Student: The target is the bacterial UPF0235 protein dsmv_3240: MFIDEKENGITFKVFVQPRSSRNMIVGSHGDALKVKLTAPPVGGAANRMCITFFSKILGVPKSYLEIQAGHAGRTKILRVLLDEGCSDRRRIRELLKKISVQ

The starting nanobody, numbered sequentially along its chain, is: QLQLQESGPGLVKPSETLSLTCTVSGGSVFRVGYYWGWIRQPPGKGLEWIGHILHLVAPKYEPSLENRVTISVDTSKNQFSLKLSSVTAADTAVYYCARRRVDGRSFHRGQGTLVTVSS

In silico complex, binder last:
Amino acid sequence: MFIDEKENGITFKVFVQPRSSRNMIVGSHGDALKVKLTAPPVGGAANRMCITFFSKILGVPKSYLEIQAGHAGRTKILRVLLDEGCSDRRRIRELLKKISVQ
Amino acid sequence: QLQLQESGPGLVKPSETLSLTCTVSGGSVFRVGYYWGWIRQPPGKGLEWIGHILHLVAPKYEPSLENRVTISVDTSKNQFSLKLSSVTAADTAVYYCARRRVDGRSFHRGQGTLVTVSS
Repeated sequence: MFIDEKENGITFKVFVQPRSSRNMIVGSHGDALKVKLTAPPVGGAANRMCITFFSKILGVPKSYLEIQAGHAGRTKILRVLLDEGCSDRRRIRELLKKISVQ
Repeated sequence: QLQLQESGPGLVKPSETLSLTCTVSGGSVFRVGYYWGWIRQPPGKGLEWIGHILHLVAPKYEPSLENRVTISVDTSKNQFSLKLSSVTAADTAVYYCARRRVDGRSFHRGQGTLVTVSS
């Protein structure tokens, strides 16, 4: 899985399967997390749902999450904003690693 | 205090489905960073991992059981469950539900419940 740590956060790739029956991480797609989302792939709905979904999974406010690239595509690059000394950084890194190897 | 309590039938007929529920108290099944899983111990054998689920992530199962096992979560009842289909005598075991922190720093297990597969 692609995970890139920087001093202001952690960046990872997501591959979105829209119009699914439920929101769920279902494995990997290349170096990205494969995610089923119920939202249609239009009007930014999938992007907003993706942010809300990862806010729940990582246990962080939505304001800590951003889509850095891939707003229009199925493959998106997300970043979780974390200060370098944040105690949550280790937990979130380990969580991302564990869910990627399912 | 976190508590895990297994419940379900102690006797299941061959070819039928074993169904168990784990009721969680003192914690939440949707809490971030925990695996919720099932393990079993057949008579005279060691512990065998069946599978686990992480909230909002597809479950992972022991490959030899994958085609027969379903683990699911009911957040409204704060429970998670095991269904194991097409059982045989080899599925007779003490079944435990468990919670494990994803970073490996904690592990909790229920008391276990014996399930016997017999005619």

Tutor: The structures and binding effects here are all model predictions, so experiments might show something different.

Student: What does the binder swap Val32Ser do in CDR1?

Tutor: The modelled interface improves. Valine rests against target Ile57, whereas serine hydrogen bonds to that residue's backbone. A small polar side chain plausibly suits this helix end, where backbone groups are available as partners. This candidate becomes the parent sequence, on which further swaps are made and judged.

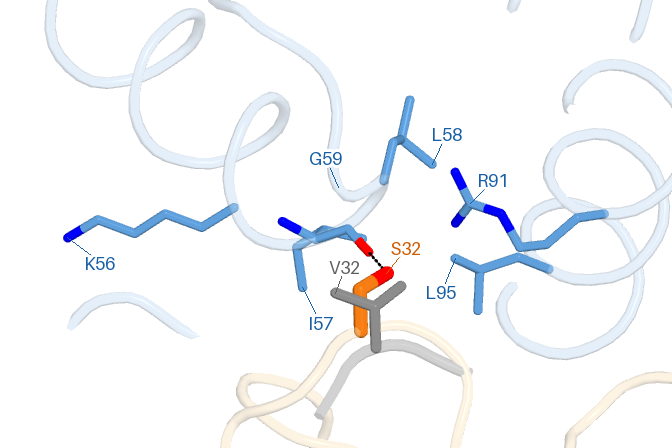
Val32Ser is shown with the old side chain gray, the new one orange and target residues blue, including Ile57, Leu58 and Gly59. Throughout, dashed lines are the polar contacts of just the one model drawn; the text counts only contacts that most of the models share.

Student: What about Ser32Leu at the same position?

Tutor: The modelled interface deteriorates sharply. Leucine has no hydroxyl to replace serine's bond to the target Ile57 backbone, and the binder can no longer be placed reliably. The larger side chain may crowd the helix end. Ser32 stays.

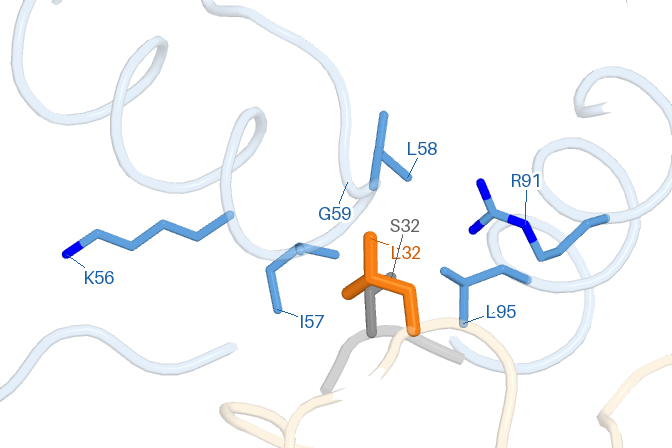
Ser32Leu is shown beside target Ile57, Leu58, Gly59 and Arg91.

Student: How does Val57Trp in CDR2 fare?

Tutor: It brings a large deterioration. Binder Val57 nestles against target Ile25, Ile99 and Gln102, while the tryptophan candidate has no dependable binding arrangement. Both residues are hydrophobic, so the bulk of the indole ring is the likelier problem. The parent sequence keeps valine.

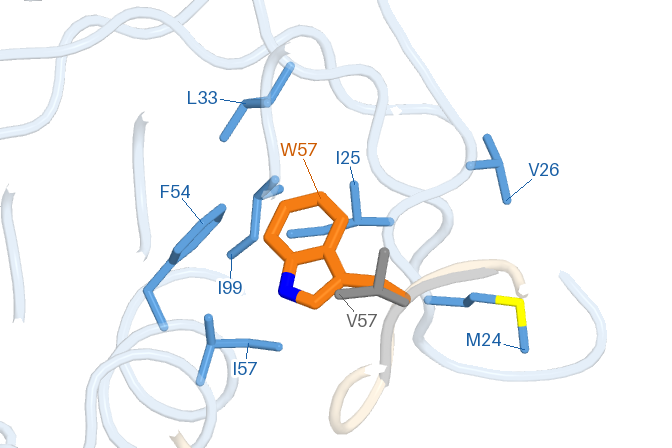
Val57Trp is laid onto the earlier design's pose, near target Ile25, Phe54, Ile57 and Ile99.

Student: And Phe30Thr in CDR1?

Tutor: This improves the modelled interface. Neither the large aromatic residue nor the small polar one keeps a consistent contact with the target, so the contacts don't explain the gain. Thr30 joins Ser32 in the parent sequence.

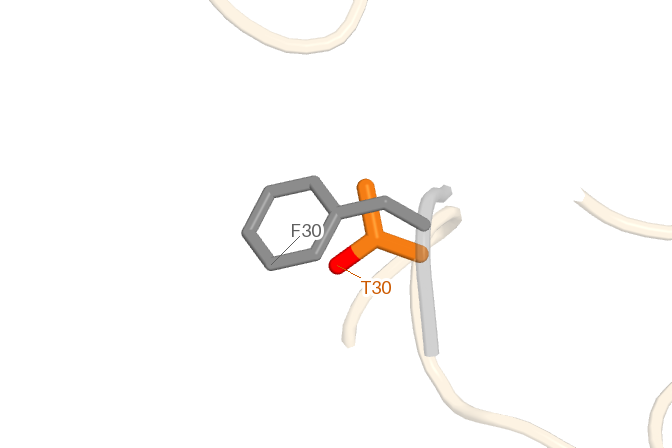
Phe30Thr is shown with no target residue close enough to draw.

Student: What happens with Ser32Arg?

Tutor: The modelled interface deteriorates badly. Serine bonds to the backbone of target Ile57, but with arginine no trustworthy complex emerges. As with leucine, size may be the obstacle, and a positive charge near target Arg91 could add to it. Serine is retained.

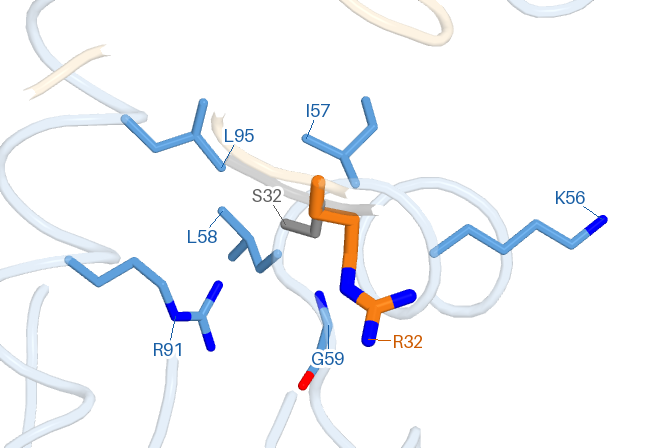
Ser32Arg is shown with target Lys56, Ile57 and Arg91.

Student: What does Leu56Val do in CDR2?

Tutor: The deterioration is severe. Binder Leu56 pairs its backbone with target Ile25 and lays its side chain against target Phe53, Lys56 and Ile57. With valine, the binder's placement is uncertain. Being shorter and branched closer to the backbone, valine may fail to reach that largely hydrophobic patch. Leu56 remains.

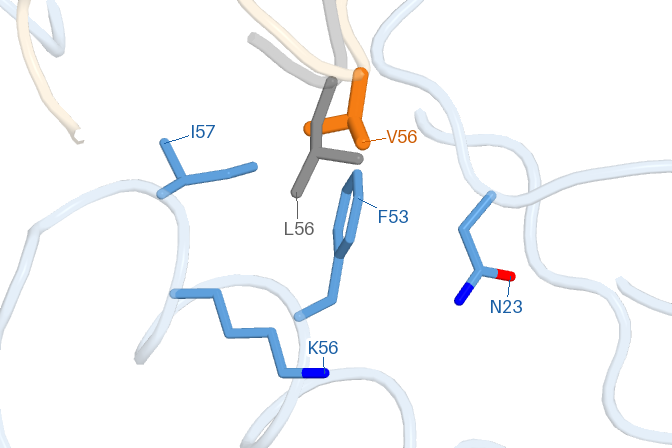
Leu56Val is shown near target Asn23, Phe53, Lys56 and Ile57.

Student: And Leu54Gly, in the same loop?

Tutor: Here too the modelled interface deteriorates greatly. In the parent sequence, Leu54 touches target Leu95, while the glycine candidate finds no convincing position. Removing the side chain gives up hydrophobic surface and loosens the backbone, and either could matter. The swap is dropped.

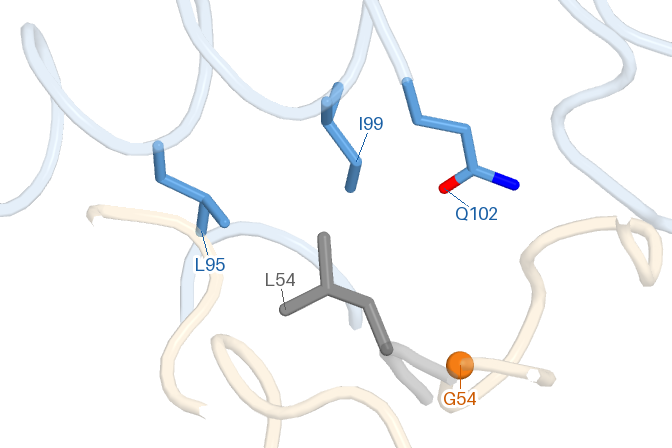
Leu54Gly is shown with target Leu95, Ile99 and Gln102.

Student: What comes of combining Leu56Tyr and Val57Phe?

Tutor: A steep deterioration. The original leucine meets target Phe53, Lys56 and Ile57, and the valine meets target Ile25, Ile99 and Gln102. With both replaced, the complex is too uncertain to read. Rigid rings may fit poorly here, though the effect can't be assigned to either swap. Neither is kept.

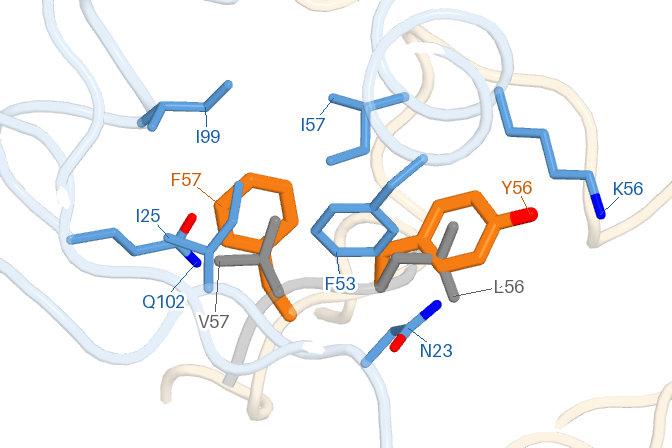
Leu56Tyr and Val57Phe are shown among target Ile25, Phe53, Ile57 and Ile99.

Student: How about Val57Tyr with Arg105Trp in CDR3?

Tutor: The modelled interface deteriorates heavily. Binder Arg105 lies against target Arg90, so replacing it removes a pairing of like charges, yet the candidate has no reliable placement. Tyrosine may overfill valine's spot by target Ile25 and Ile99, consistent with the other aromatics at binder position 57, but Arg105Trp could also contribute. The parent sequence stands.

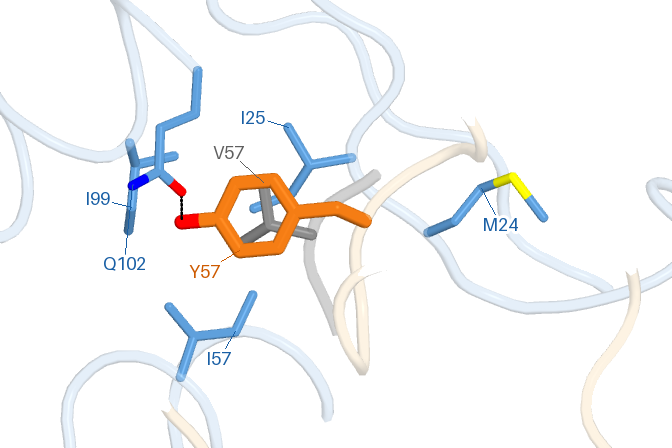
Val57Tyr is shown beside target Ile25, Ile99 and Gln102.

Student: What do Arg100Gly and Gly104Glu do together in CDR3?

Tutor: They improve the modelled interface greatly. Neither position holds a lasting target contact before or after, and the changes appear elsewhere. Binder His52 and Val102 now lean on target Lys98, and binder Arg105 no longer has its charge near target Arg90. Meanwhile binder Leu54 leaves target Leu95, and binder Ala58 loses a backbone hydrogen bond to target Gln102.

The pair makes CDR3 less positive, which may suit a target helix bearing Arg90, Arg91 and Lys98. Relocating a glycine may also reshape the loop. Neither swap can be credited alone, and both enter the parent sequence.

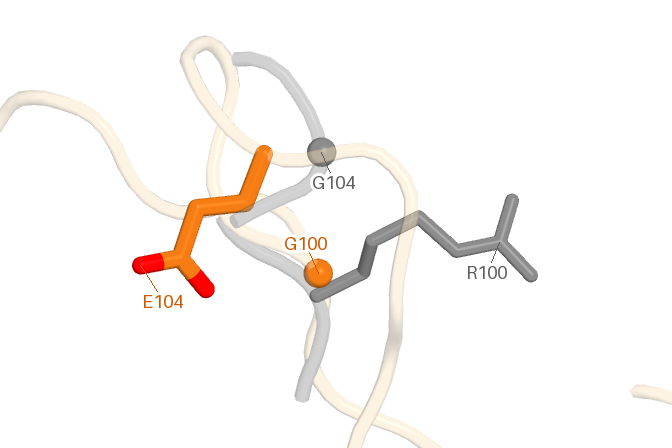
Arg100Gly and Gly104Glu are shown with no target residue within drawing range.

Student: What is the effect of Gly33Ala in CDR1?

Tutor: The modelled interface is essentially unchanged. Glycine only grazes target Arg91 and Leu95, while alanine's methyl group settles against that arginine. Binder Ala58 regains its bond to target Gln102, but binder Ser32 loses its bonds to target Arg91 and the Leu58 backbone, and binder Arg101 comes near the like charge of target Arg91. Gains and losses seem to cancel, and Gly33 stays.

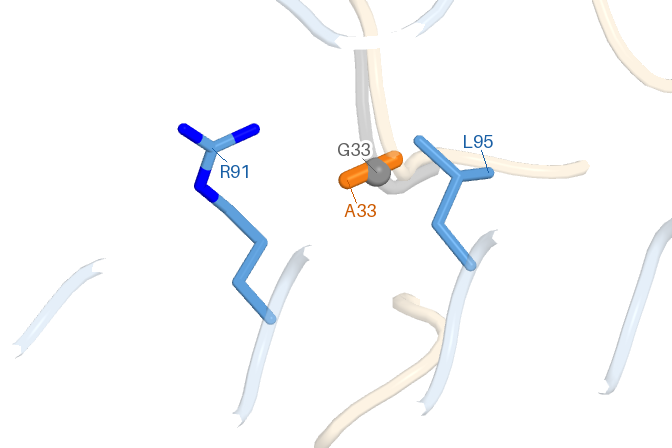
Gly33Ala is shown next to target Arg91 and Leu95.

Student: And Ala58Pro in CDR2 with Asp103Glu in CDR3?

Tutor: That candidate's modelled interface deteriorates sharply. Binder Ala58 forms a backbone hydrogen bond with target Ile25. Proline, which has no amide hydrogen to donate, merely touches that residue. Glutamate keeps aspartate's backbone bond to target Arg90, but rests on target Arg90 and Arg91 instead of Arg91 and Glu94. The lost backbone pairing is a plausible cause, although the swaps aren't separated. Both are discarded.

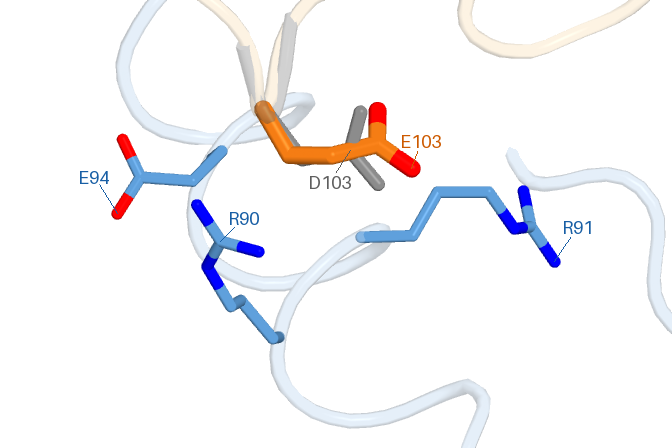
Asp103Glu is shown with target Arg90, Arg91 and Glu94.

Student: How do Ser32Pro and Tyr35Phe fare in CDR1?

Tutor: The modelled interface holds about level. In the parent sequence, Ser32 now hydrogen bonds to target Arg91 and the backbones of target Ile57, Leu58 and Gly59. Proline instead fits against Leu58 and Gly59. Phenylalanine preserves tyrosine's contact with target Lys98, and binder Ala58 gains a backbone bond to target Gln102. Compact packing may therefore substitute for serine's bonds, at least in this pairing. The parent sequence stays as it is.

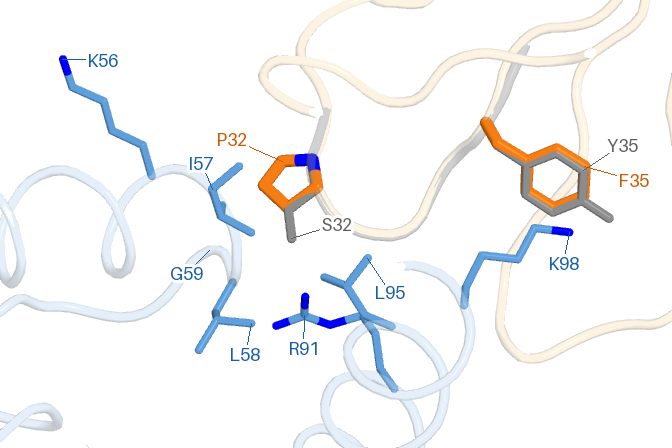
Ser32Pro and Tyr35Phe are shown near target Leu58, Gly59 and Lys98.

Student: What about Val102Leu in CDR3?

Tutor: A large deterioration follows. Binder Val102 sits against Glu94, Leu95 and Lys98 on the target helix, and leucine loses the Glu94 contact. Binder His52 also parts from target Lys98, and binder Ser32 from the backbones of target Leu58 and Gly59. The longer side chain may shift the binder enough to disturb its other loops. Valine is kept.

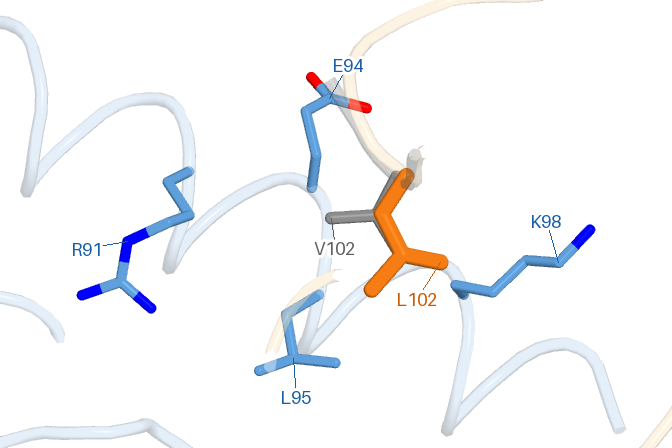
Val102Leu is shown against target Glu94, Leu95 and Lys98.

Student: What does Gly33Gln do?

Tutor: The modelled interface deteriorates. Like alanine, glutamine makes fuller contact with target Arg91 than glycine does. This time, however, binder Ser32 loses its bonds to the backbones of target Ile57, Leu58 and Gly59. There seems to be room for a methyl group, whereas a longer chain displaces the neighbouring serine. Glycine remains.

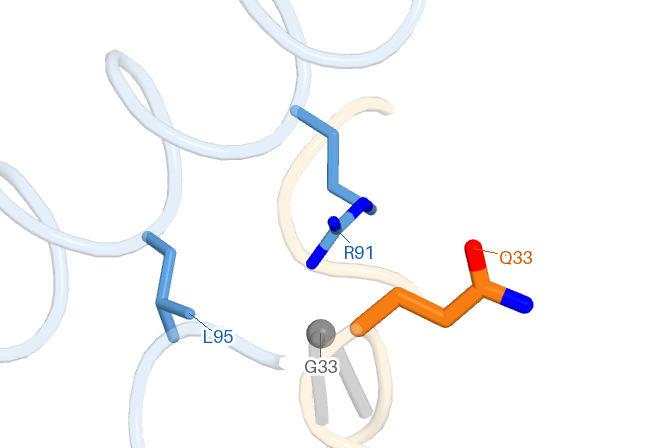
Gly33Gln is shown beside target Arg91 and Leu95.

Student: And Ser32Val together with Asp103Gly?

Tutor: The result is a deterioration of the modelled interface. Valine trades serine's hydrogen bonds for contact with target Gly59. Binder Asp103 has a backbone bond to target Arg90 and lies along target Arg91 and Glu94, whereas glycine only brushes Glu94. Binder Ala58 gains a bond to target Gln102, apparently too little to compensate. Either swap could be responsible, and neither carries forward.

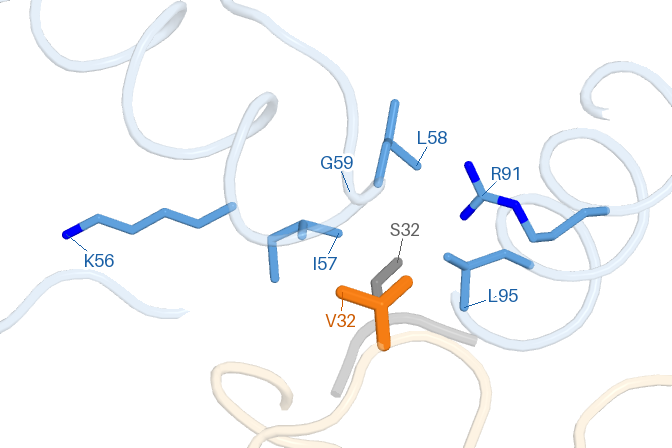
Ser32Val is shown with target Ile57, Leu58, Gly59 and Arg91.

Student: What happens with Val102Asn and Asp103Gln?

Tutor: The modelled interface deteriorates severely. The original pair covers the target helix from Arg90 to Lys98, but asparagine just skims target Lys98 and glutamine hardly reaches target Val101. Binder Ser32 also loses its bonds to target Leu58, Gly59 and Arg91. New contacts join binder His52 and Val57 to target Gln102, and binder Leu54 to target Ile99. This suggests a slide toward the target's C-terminus once both a hydrophobic side chain and a negative charge are gone. The parent sequence is retained.

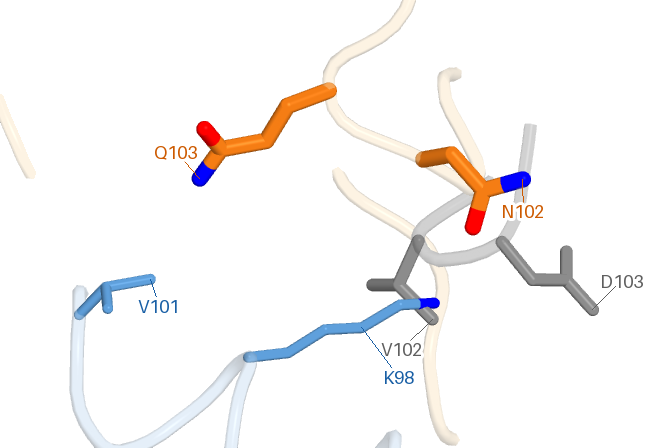
Val102Asn and Asp103Gln are shown near target Lys98 and Val101, with the old binder laid onto the new pose.

Student: How does Ala58Val with Val102Ile turn out?

Tutor: It causes a large deterioration. Binder Val58 keeps the backbone pairing with target Ile25, and adds contact with target Val26 and a backbone bond to target Gln102. Isoleucine touches the same target residues as binder Val102, so the local contacts don't explain the result. Elsewhere, binder Ser32 loses its bonds to target Leu58 and Gly59, and binder His52 leaves target Lys98. That echoes Val102Leu and hints at excess bulk, although Ala58Val may share the blame. Neither is adopted.

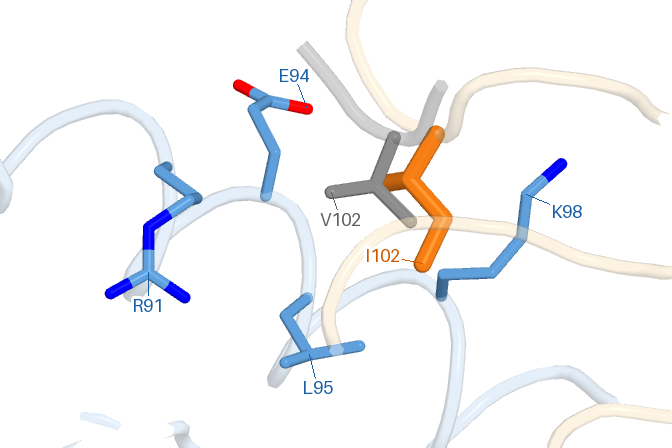
Val102Ile is shown with target Arg91, Glu94, Leu95 and Lys98.

Student: Which candidate ranks best overall?

Tutor: The one carrying Phe30Thr, Val32Ser, Arg100Gly and Gly104Glu. Its modelled interface is greatly improved over the start and is predicted with confidence. Its sequence is: QLQLQESGPGLVKPSETLSLTCTVSGGSVTRSGYYWGWIRQPPGKGLEWIGHILHLVAPKYEPSLENRVTISVDTSKNQFSLKLSSVTAADTAVYYCARGRVDERSFHRGQGTLVTVSS

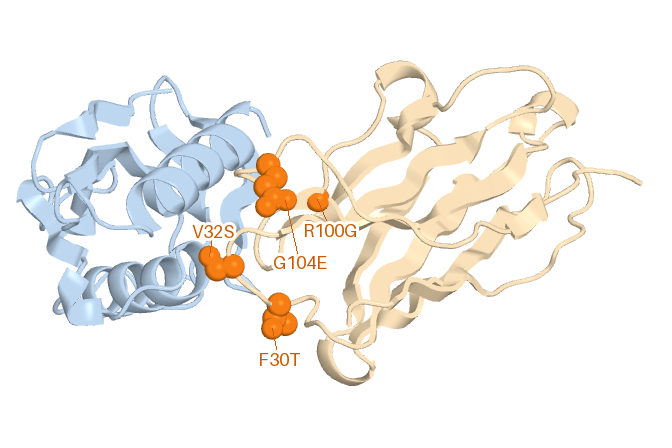
The whole final complex is shown with the target pale blue, the binder pale orange and the side chains that differ from the start as orange spheres.

Student: So what does this target want from a binder?

Tutor: In CDR2, the predictions favor backbone pairing with target Ile25 through binder Leu56 and Ala58, supported by aliphatic side chains. Binder Leu56 reaches target Phe53 and Ile57, and binder Val57 fits against target Ile25 and Ile99. Binder His52 and Leu54, with an aromatic ring at CDR1 position 35, gather around target Lys98.

In CDR1, they favor a compact residue at binder position 32, with serine bonding to the target's helix end and proline tolerated alongside Tyr35Phe. Glycine or alanine suits position 33, and threonine outranks phenylalanine at 30 for no evident reason. In CDR3, they favor Val102 and Asp103 against the target helix, in a loop made less positive by Gly100 and Glu104 together.

On the binder, the predictions disfavor long side chains at 32 and 33, aromatics at 57, trimming Leu54 or Leu56, and enlarging Val102. With less certainty, since these swaps come paired with others, they also argue against proline at 58 and against replacing Asp103.